# Editing a minibinder against ribosome-binding factor A

The target is ribosome-binding factor A from Hyphomicrobiales.

Target sequence: MSRQHHNGGEPSQRMLRVAELVRQVMSELLARGDINDPILTSHVISVPQVRMSPDLKLATIYVMPLGGKDVKEVVQALESHKKYLRGEISQKINMKFAPEIRFRADEAFQQGARIDEILNSDKVKRDTAQPDDEADPSA

Starting binder sequence: QEEEEEEEEEEEEERRSRLFEYEMIYLQLKRFYRDAERALAAGEGDAEEIRAKMEELARLMAEMMELMKRVLAQ

Computed backbone of the complex, before any changes:
């Protein structure tokens, strides 16, 4: 009956669903641009990942400003507005108890920003111009 | 069979997640483009620098649209 699961380290499906909801709401809030903060109004900011704590009480929101400039300043600006952002997130995800939030830079981030890499990479160029879009793989 | 169906659903969810991310980035670029337009019309700042910024923003917006089209075609 009771069973110890041995695939430790994998997040639960609930953690993943809540994380994706938080990520999408956060990205939408940045697109809306309601925060009158000089750092946040001068950077294009992506939200590549959110991780939930197992008890769903903490959301760690990873951010990456386009171009990789001023990463620490962007994180600090987001932190200074976290009460507002938390309120907006909790209202949109319709959870009875809003998670606490914190912002971190994406530790896998590299110079040139993910967006620049995506727009100019061989992977993107190949995906957008690949013969597979042209060629029918079925005979 | 059930395993293949789960893999297809995960790929589709990842595709939708990528599209949403690209759309939100596109909207940020569009907003900055509009802000640059307003600054240029108001004579605020260096007009040559603002126009160069608007050209770069327009280029990035076009690339984001192309990325979104490619993901939708997959």

All structures and outcomes described here are computed predictions, plausible but untested by experiment.

## 1. Binder positions 24, 32, 66 and 70

The first mutant changes methionine 24 to valine, phenylalanine 32 to tyrosine, glutamate 66 to aspartate and arginine 70 to lysine. On the binder's first helix, Met24 lies against target Ser27, Glu28 and Ala31, and Phe32 covers target Thr41 through Val44. The other two, on the second helix, make no lasting contact.

The mutant is predicted to bind far worse, and the starting design remains the parent sequence. No reliable pose emerges. Valine may lack methionine's reach, or tyrosine's hydroxyl may not fit.

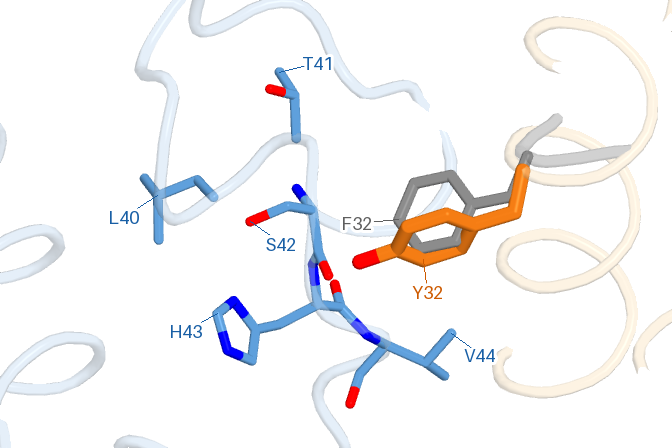
Phenylalanine 32 to tyrosine, overlaid on the parent's pose near target Thr41 through Val44, with the old side chain gray, the new one orange and target residues blue. The close-ups each come from a single predicted structure, whose polar contacts are dashed; the text counts only contacts that most of the models share.

## 2. Binder positions 22, 25, 32 and 67

The edits are tyrosine 22 to methionine, isoleucine 25 to methionine, phenylalanine 32 to lysine and leucine 67 to valine. Tyr22 touches target Ile118, Ile25 target Val44 and Ser46, Phe32 the target's 41–44 stretch, and Leu67 target Ile118 and Leu119.

Predicted binding is essentially unchanged, so the parent sequence stays. Met25 keeps its partners, while positions 22 and 67 lose target Ile118. Lys32 hydrogen-bonds to the backbone of target Thr41 and His43, suggesting that an aromatic ring is dispensable here.

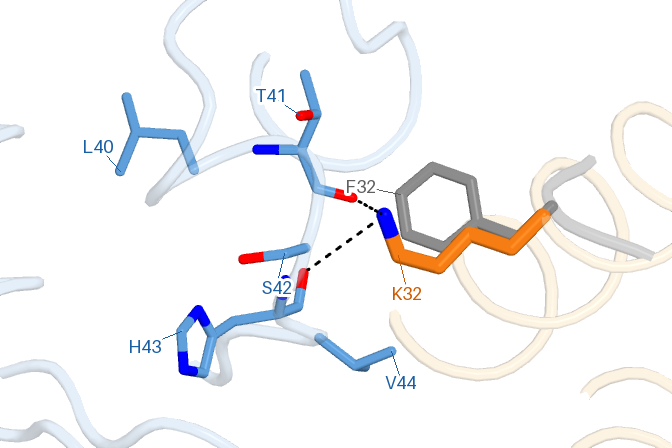
Phenylalanine 32 to lysine near target Thr41, His43 and Val44, with the old binder overlaid on the new pose.

## 3. Binder positions 20, 21 and 70

This mutant changes phenylalanine 20 to histidine, glutamate 21 to glutamine and arginine 70 to alanine. Phe20 rests on target Gln24 and Glu28, Glu21 grazes target Arg23, Ser46 and Pro48, and Arg70 has no stable partner.

The modelled interaction gets stronger, and this mutant becomes the parent sequence. In a shifted pose, His20 still meets target Gln24 and hydrogen-bonds to target Arg23 and Glu28, while Gln21 settles against target Pro48. A ring that can donate and accept hydrogen bonds plausibly suits this charged patch, though the edits share the credit.

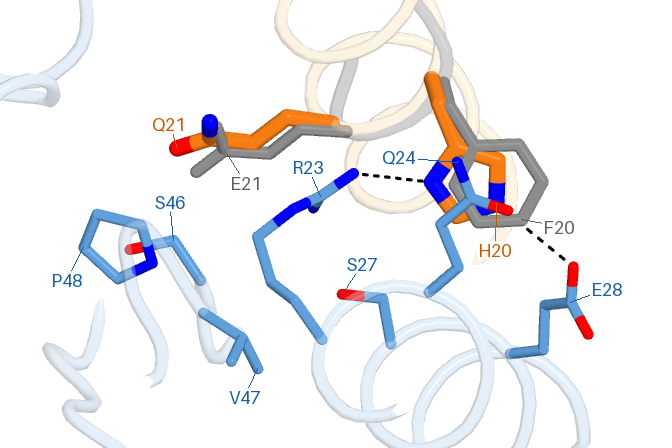
Phenylalanine 20 to histidine and glutamate 21 to glutamine near target Arg23, Glu28 and Pro48, with the old binder overlaid on the new pose.

## 4. Binder positions 13, 53 and 60

Next come glutamate 13 to leucine, lysine 53 to leucine and leucine 60 to phenylalanine. Only Leu60, on the second helix, has a steady partner, target Leu119.

The calculation disfavors the mutant, which is dropped. Neither new leucine engages the target, and Phe60 trades target Leu119 for Leu66 as the pose moves. The ring may be too bulky for leucine's place.

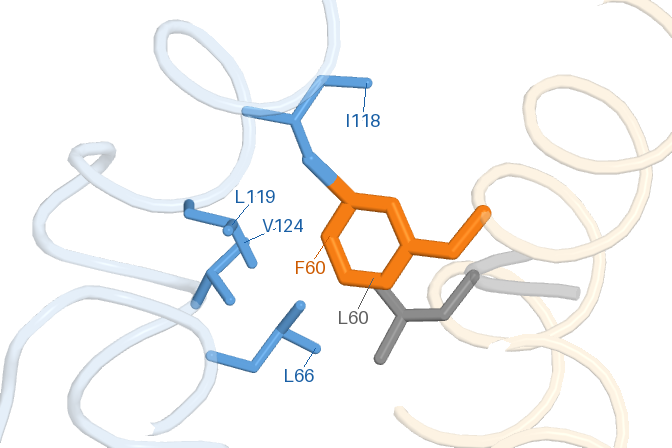
Leucine 60 to phenylalanine, with target Leu66 and Leu119.

## 5. Binder positions 29, 34 and 63

Here the edits are leucine 29 to phenylalanine, arginine 34 to lysine and glutamate 63 to valine. Leu29 contacts target Val44; the others have no persistent contact in the parent sequence.

The modelled interaction is about as strong as before, and the edits are not kept. The pose shifts, Phe29 retains target Val44, and Val63 reaches target Leu119. Both pairings are hydrophobic, yet they bring no net gain.

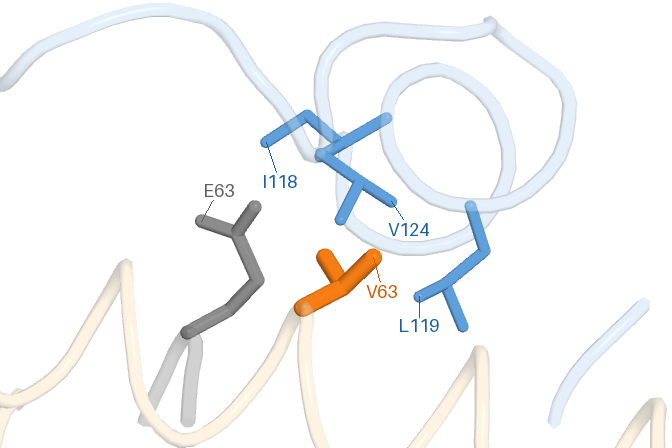
Glutamate 63 to valine, with target Ile118 and Leu119.

## 6. Binder positions 17, 21 and 59

This mutant carries serine 17 to lysine, glutamine 21 to aspartate and arginine 59 to methionine. Ser17 hydrogen-bonds to target Glu20 and Arg23, Gln21 touches target Pro48, and Arg59 touches target Val124.

Binding is predicted to be much worse, so the parent sequence stands. In the altered pose, Lys17 merely leans on target Glu20 and Met59 brushes target Lys125. New salt bridges, from Asp21 to target Arg23 and binder Glu63 to target Arg114, apparently cannot offset the losses, notably serine's short-range hydrogen bonds.

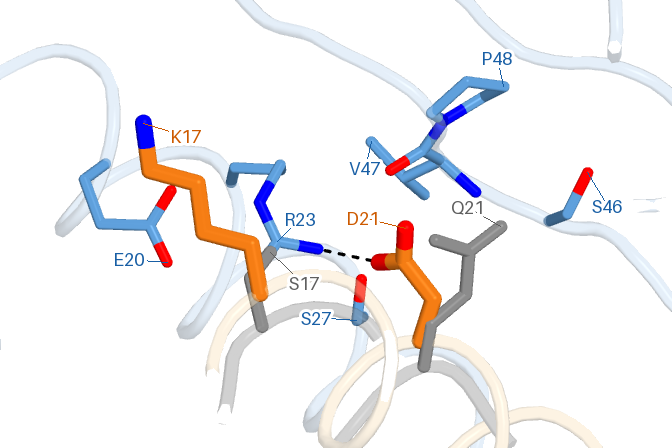
Glutamine 21 to aspartate and serine 17 to lysine, with target Glu20, Arg23 and Pro48.

## 7. Binder positions 13, 20 and 28

The edits are glutamate 13 to methionine, histidine 20 to asparagine and glutamine 28 to methionine. Glu13 is unengaged, and His20 links target Arg23 and Glu28. Gln28, on the first helix, sits against target Leu30, Ala31 and Val44 and hydrogen-bonds to the backbone of target Ile45.

The modelled interaction gets much weaker, and the mutant is discarded. The pose shifts and Met13 finds target Leu16 and Arg17, but Asn20 loses target Glu28. Met28 occupies glutamine's site without its hydrogen bond. The lost polar links are the likely cost.

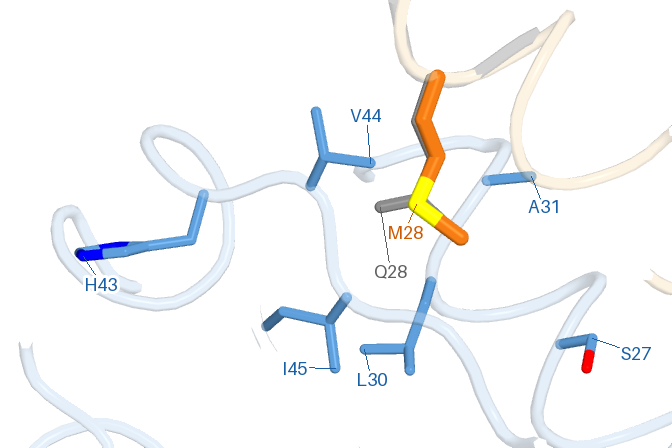
Glutamine 28 to methionine, with target Leu30, Ala31, Val44 and Ile45.

## 8. Binder positions 20, 28 and 56

Now the changes are histidine 20 to serine, glutamine 28 to valine and glutamate 56 to histidine. His20 bonds to target Arg23 and Glu28, and Gln28 to target Ile45; Glu56 has no regular partner.

This combination is strongly disfavored by the calculation and is set aside. The binder cannot be placed reliably. Serine is probably too short to span histidine's partners, and valine's side chain cannot hydrogen-bond.

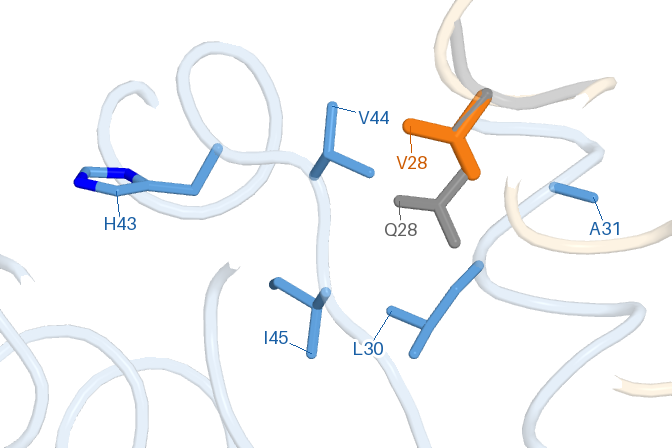
Glutamine 28 to valine, overlaid on the parent's pose near target Leu30, Val44 and Ile45.

## 9. Binder positions 6, 20, 60 and 63

This mutant combines glutamate 6 to proline, histidine 20 to leucine, leucine 60 to tyrosine and glutamate 63 to tyrosine. His20 meets target Arg23, Gln24 and Glu28, and Leu60 meets target Leu119. Neither glutamate holds a contact.

It is predicted to bind far worse and is not retained. The pose moves, with Tyr60 on target Leu66 and Leu119 and Tyr63 on target Ile118 and Leu119. Leu20 keeps only target Gln24. Extra packing seemingly fails to replace histidine's hydrogen bonds, and Pro6 may also disturb the first helix.

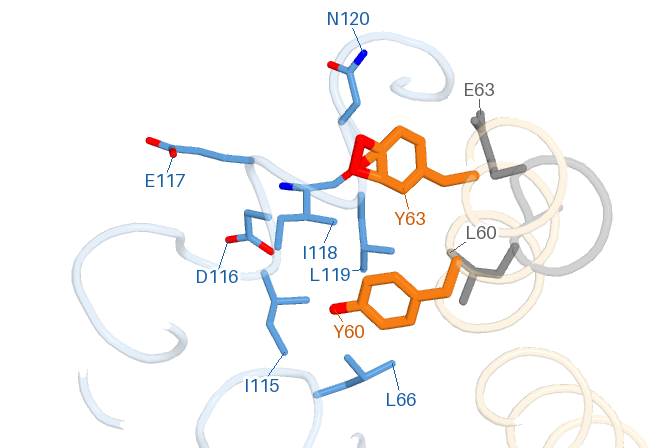
Leucine 60 and glutamate 63 to tyrosine, with target Leu66, Ile118 and Leu119.

## 10. Binder positions 17, 21 and 28

The edits are serine 17 to lysine, glutamine 21 to tyrosine and glutamine 28 to tryptophan. Ser17 bonds to target Glu20 and Arg23, Gln21 rests on target Pro48, and Gln28 bonds to target Ile45.

The modelled interaction weakens sharply, leaving the parent sequence in place. No dependable pose is found. Every replacement is larger, so crowding may compound the loss of hydrogen bonds.

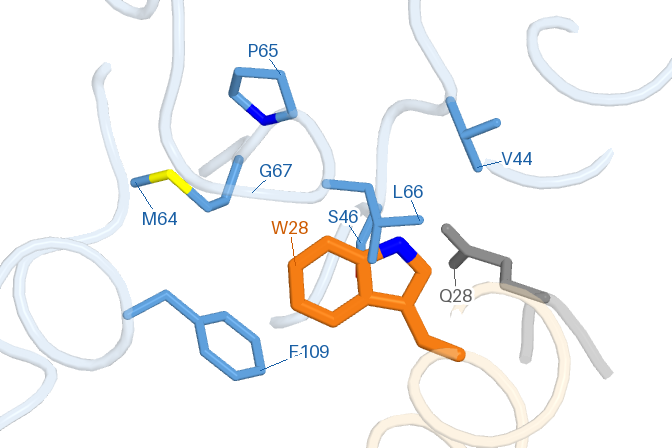
Glutamine 28 to tryptophan, with target Val44, Ser46 and Leu66.

## 11. Binder positions 9, 17, 20 and 28

Next are glutamate 9 to phenylalanine, serine 17 to glutamate, histidine 20 to glutamate and glutamine 28 to isoleucine. Glu9 has no steady contact, while the others hydrogen-bond to target Glu20, Arg23, Glu28 and Ile45 between them.

The calculation heavily disfavors this mutant, and it is dropped. Its placement is uncertain, but the new glutamates could repel target Glu20 and Glu28, and isoleucine cannot reproduce glutamine's bond.

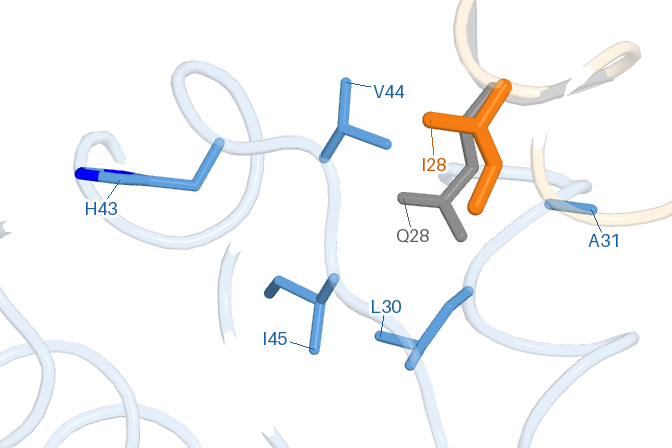
Glutamine 28 to isoleucine, overlaid on the parent's pose near target Leu30, Val44 and Ile45.

## 12. Binder positions 9, 29 and 32

This mutant changes glutamate 9 to asparagine, leucine 29 to glutamate and phenylalanine 32 to tryptophan. Glu9 is unengaged, while Leu29 and Phe32 both touch target Val44, with Phe32 extending to target Thr41.

Much worse binding is predicted, so the parent sequence is kept. No trustworthy pose results. Glu29 would put a charge against a hydrophobic partner, and tryptophan, like tyrosine earlier, may overfill position 32.

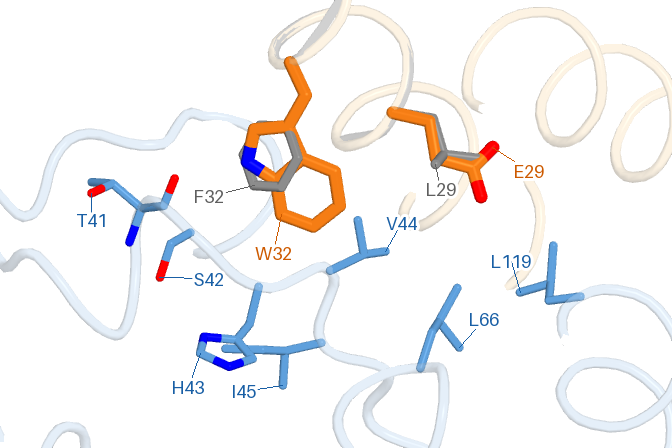
Phenylalanine 32 to tryptophan and leucine 29 to glutamate, overlaid on the parent's pose near target Thr41 through Ile45.

## 13. Binder positions 13, 32, 47 and 63

The edits are glutamate 13 to phenylalanine, phenylalanine 32 to leucine, alanine 47 to proline and glutamate 63 to valine. Only Phe32 has lasting contacts, along target Thr41 through Val44.

The calculation favors this mutant, which becomes the parent sequence. Phe13 lies against target Glu20 and Val63 against target Leu119, while Leu32 only skims the old site and Pro47 has no partner. As the pose shifts, binder Ile25 gains target Val44 and binder Arg59 forms a salt bridge with target Asp122. The smaller residue 32 may let the helices reseat, but no edit is isolated, and Val63 earlier belonged to a neutral mutant.

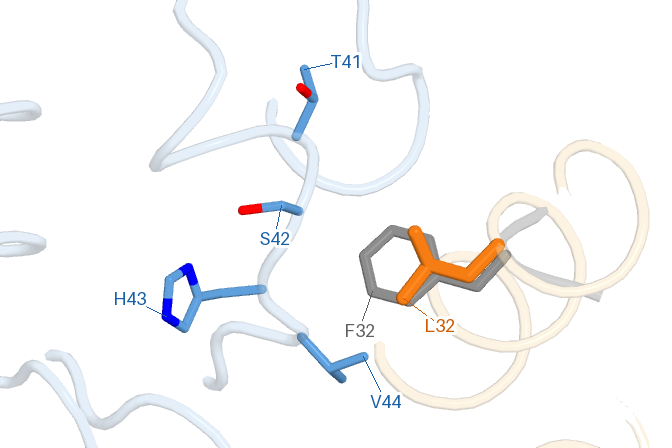
Phenylalanine 32 to leucine, with target Thr41 through Val44.

## 14. Binder positions 1, 55 and 60

Here the changes are glutamine 1 to histidine, glutamate 55 to alanine and leucine 60 to glycine. Leu60 contacts target Leu119; the terminal Gln1 and second-helix Glu55 have no stable partners.

Predicted binding holds about level, and the parent sequence stays. Gly60 scarcely reaches target Leu119. In the shifted pose, binder Arg59 loses its salt bridge, but binder Val63 gains target Ile118, perhaps compensating. Position 60 seems to tolerate shrinking better than enlargement.

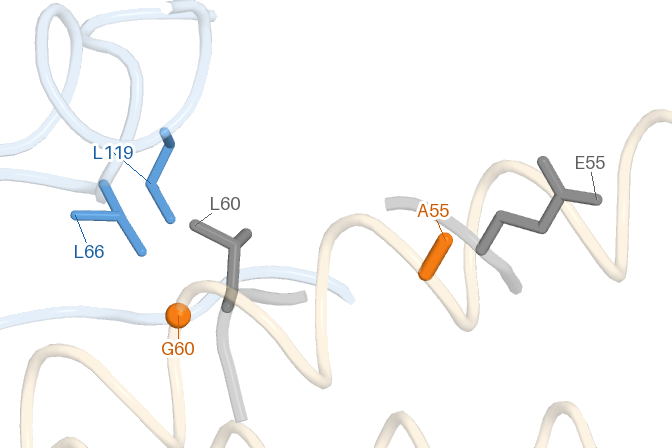
Leucine 60 to glycine and glutamate 55 to alanine, with target Leu66 and Leu119.

## 15. Binder positions 24, 25, 27 and 31

This mutant carries methionine 24 to histidine, isoleucine 25 to valine, leucine 27 to valine and arginine 31 to methionine. Met24 touches target Ser27 and Glu28, Ile25 target Val44, Ser46 and Ile115, and Leu27 target Ala31. Arg31 hydrogen-bonds to the backbone of target Leu30 and Thr41.

The modelled interaction becomes far weaker, and the edits are discarded. No pose is well defined. Shorter side chains probably loosen the packing, and methionine cannot donate arginine's hydrogen bonds.

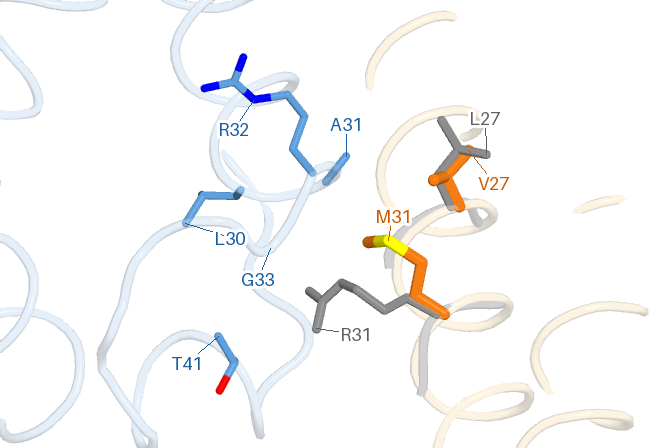
Arginine 31 to methionine and leucine 27 to valine, overlaid on the parent's pose near target Leu30, Ala31 and Thr41.

## 16. Binder positions 20, 28 and 64

The edits are histidine 20 to aspartate, glutamine 28 to lysine and methionine 64 to phenylalanine. His20 bonds to target Arg23 and Glu28, Gln28 bonds to target Ile45, and Met64 has no steady contact.

The mutant is predicted to bind much worse and is dropped. The binder's position is unresolved. Asp20 may repel target Glu28, and Lys28 would bring a charge among hydrophobic residues.

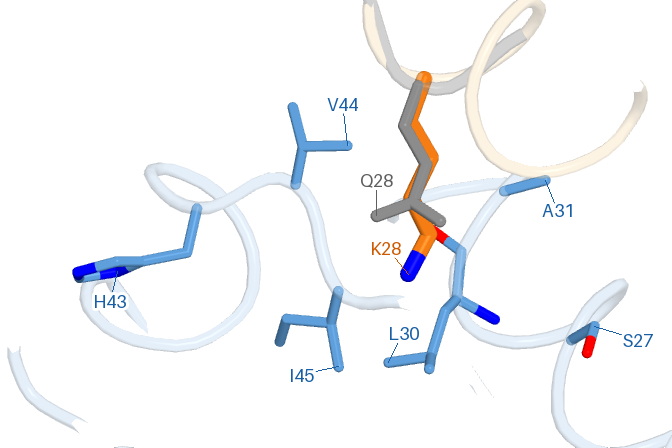
Glutamine 28 to lysine, overlaid on the parent's pose near target Leu30, Val44 and Ile45.

## What the target asks of a binder

The best design is mutant 13, which also inherits the edits of mutant 3. It is predicted to bind far better than the starting design, with a confidently modelled interface.

Final binder sequence: QEEEEEEEEEEEFERRSRLHQYEMIYLQLKRLYRDAERALAAGEGDPEEIRAKMEELARLMAVMMELMKAVLAQ

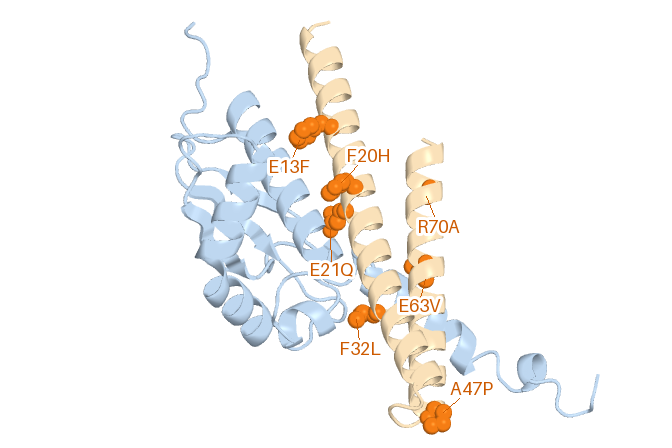
The final complex, with the target pale blue, the binder pale orange and side chains that differ from the start as orange spheres.

The predictions favor a first helix anchored by hydrogen bonds: small, polar Ser17 at target Glu20 and Arg23, His20 between target Arg23 and Glu28, and Gln28 and Arg31 reaching the target's backbone. Around these, they favor keeping Met24 and hydrophobic residues at binder positions 25, 27 and 29, against target Ser27, Ala31 and Val44. On the second helix, moderately sized hydrophobic side chains at 60, 63 and 67 suit target Ile118 and Leu119, though 60 and 67 can shrink.

The calculation disfavors mutants that replace Ser17, His20 or Gln28, add charge at binder position 29, place an aromatic ring at 60, or enlarge 32 beyond phenylalanine. Because every mutant combines edits, these preferences remain inferences, but together they suggest that added packing is a poor exchange for well-placed hydrogen bonds.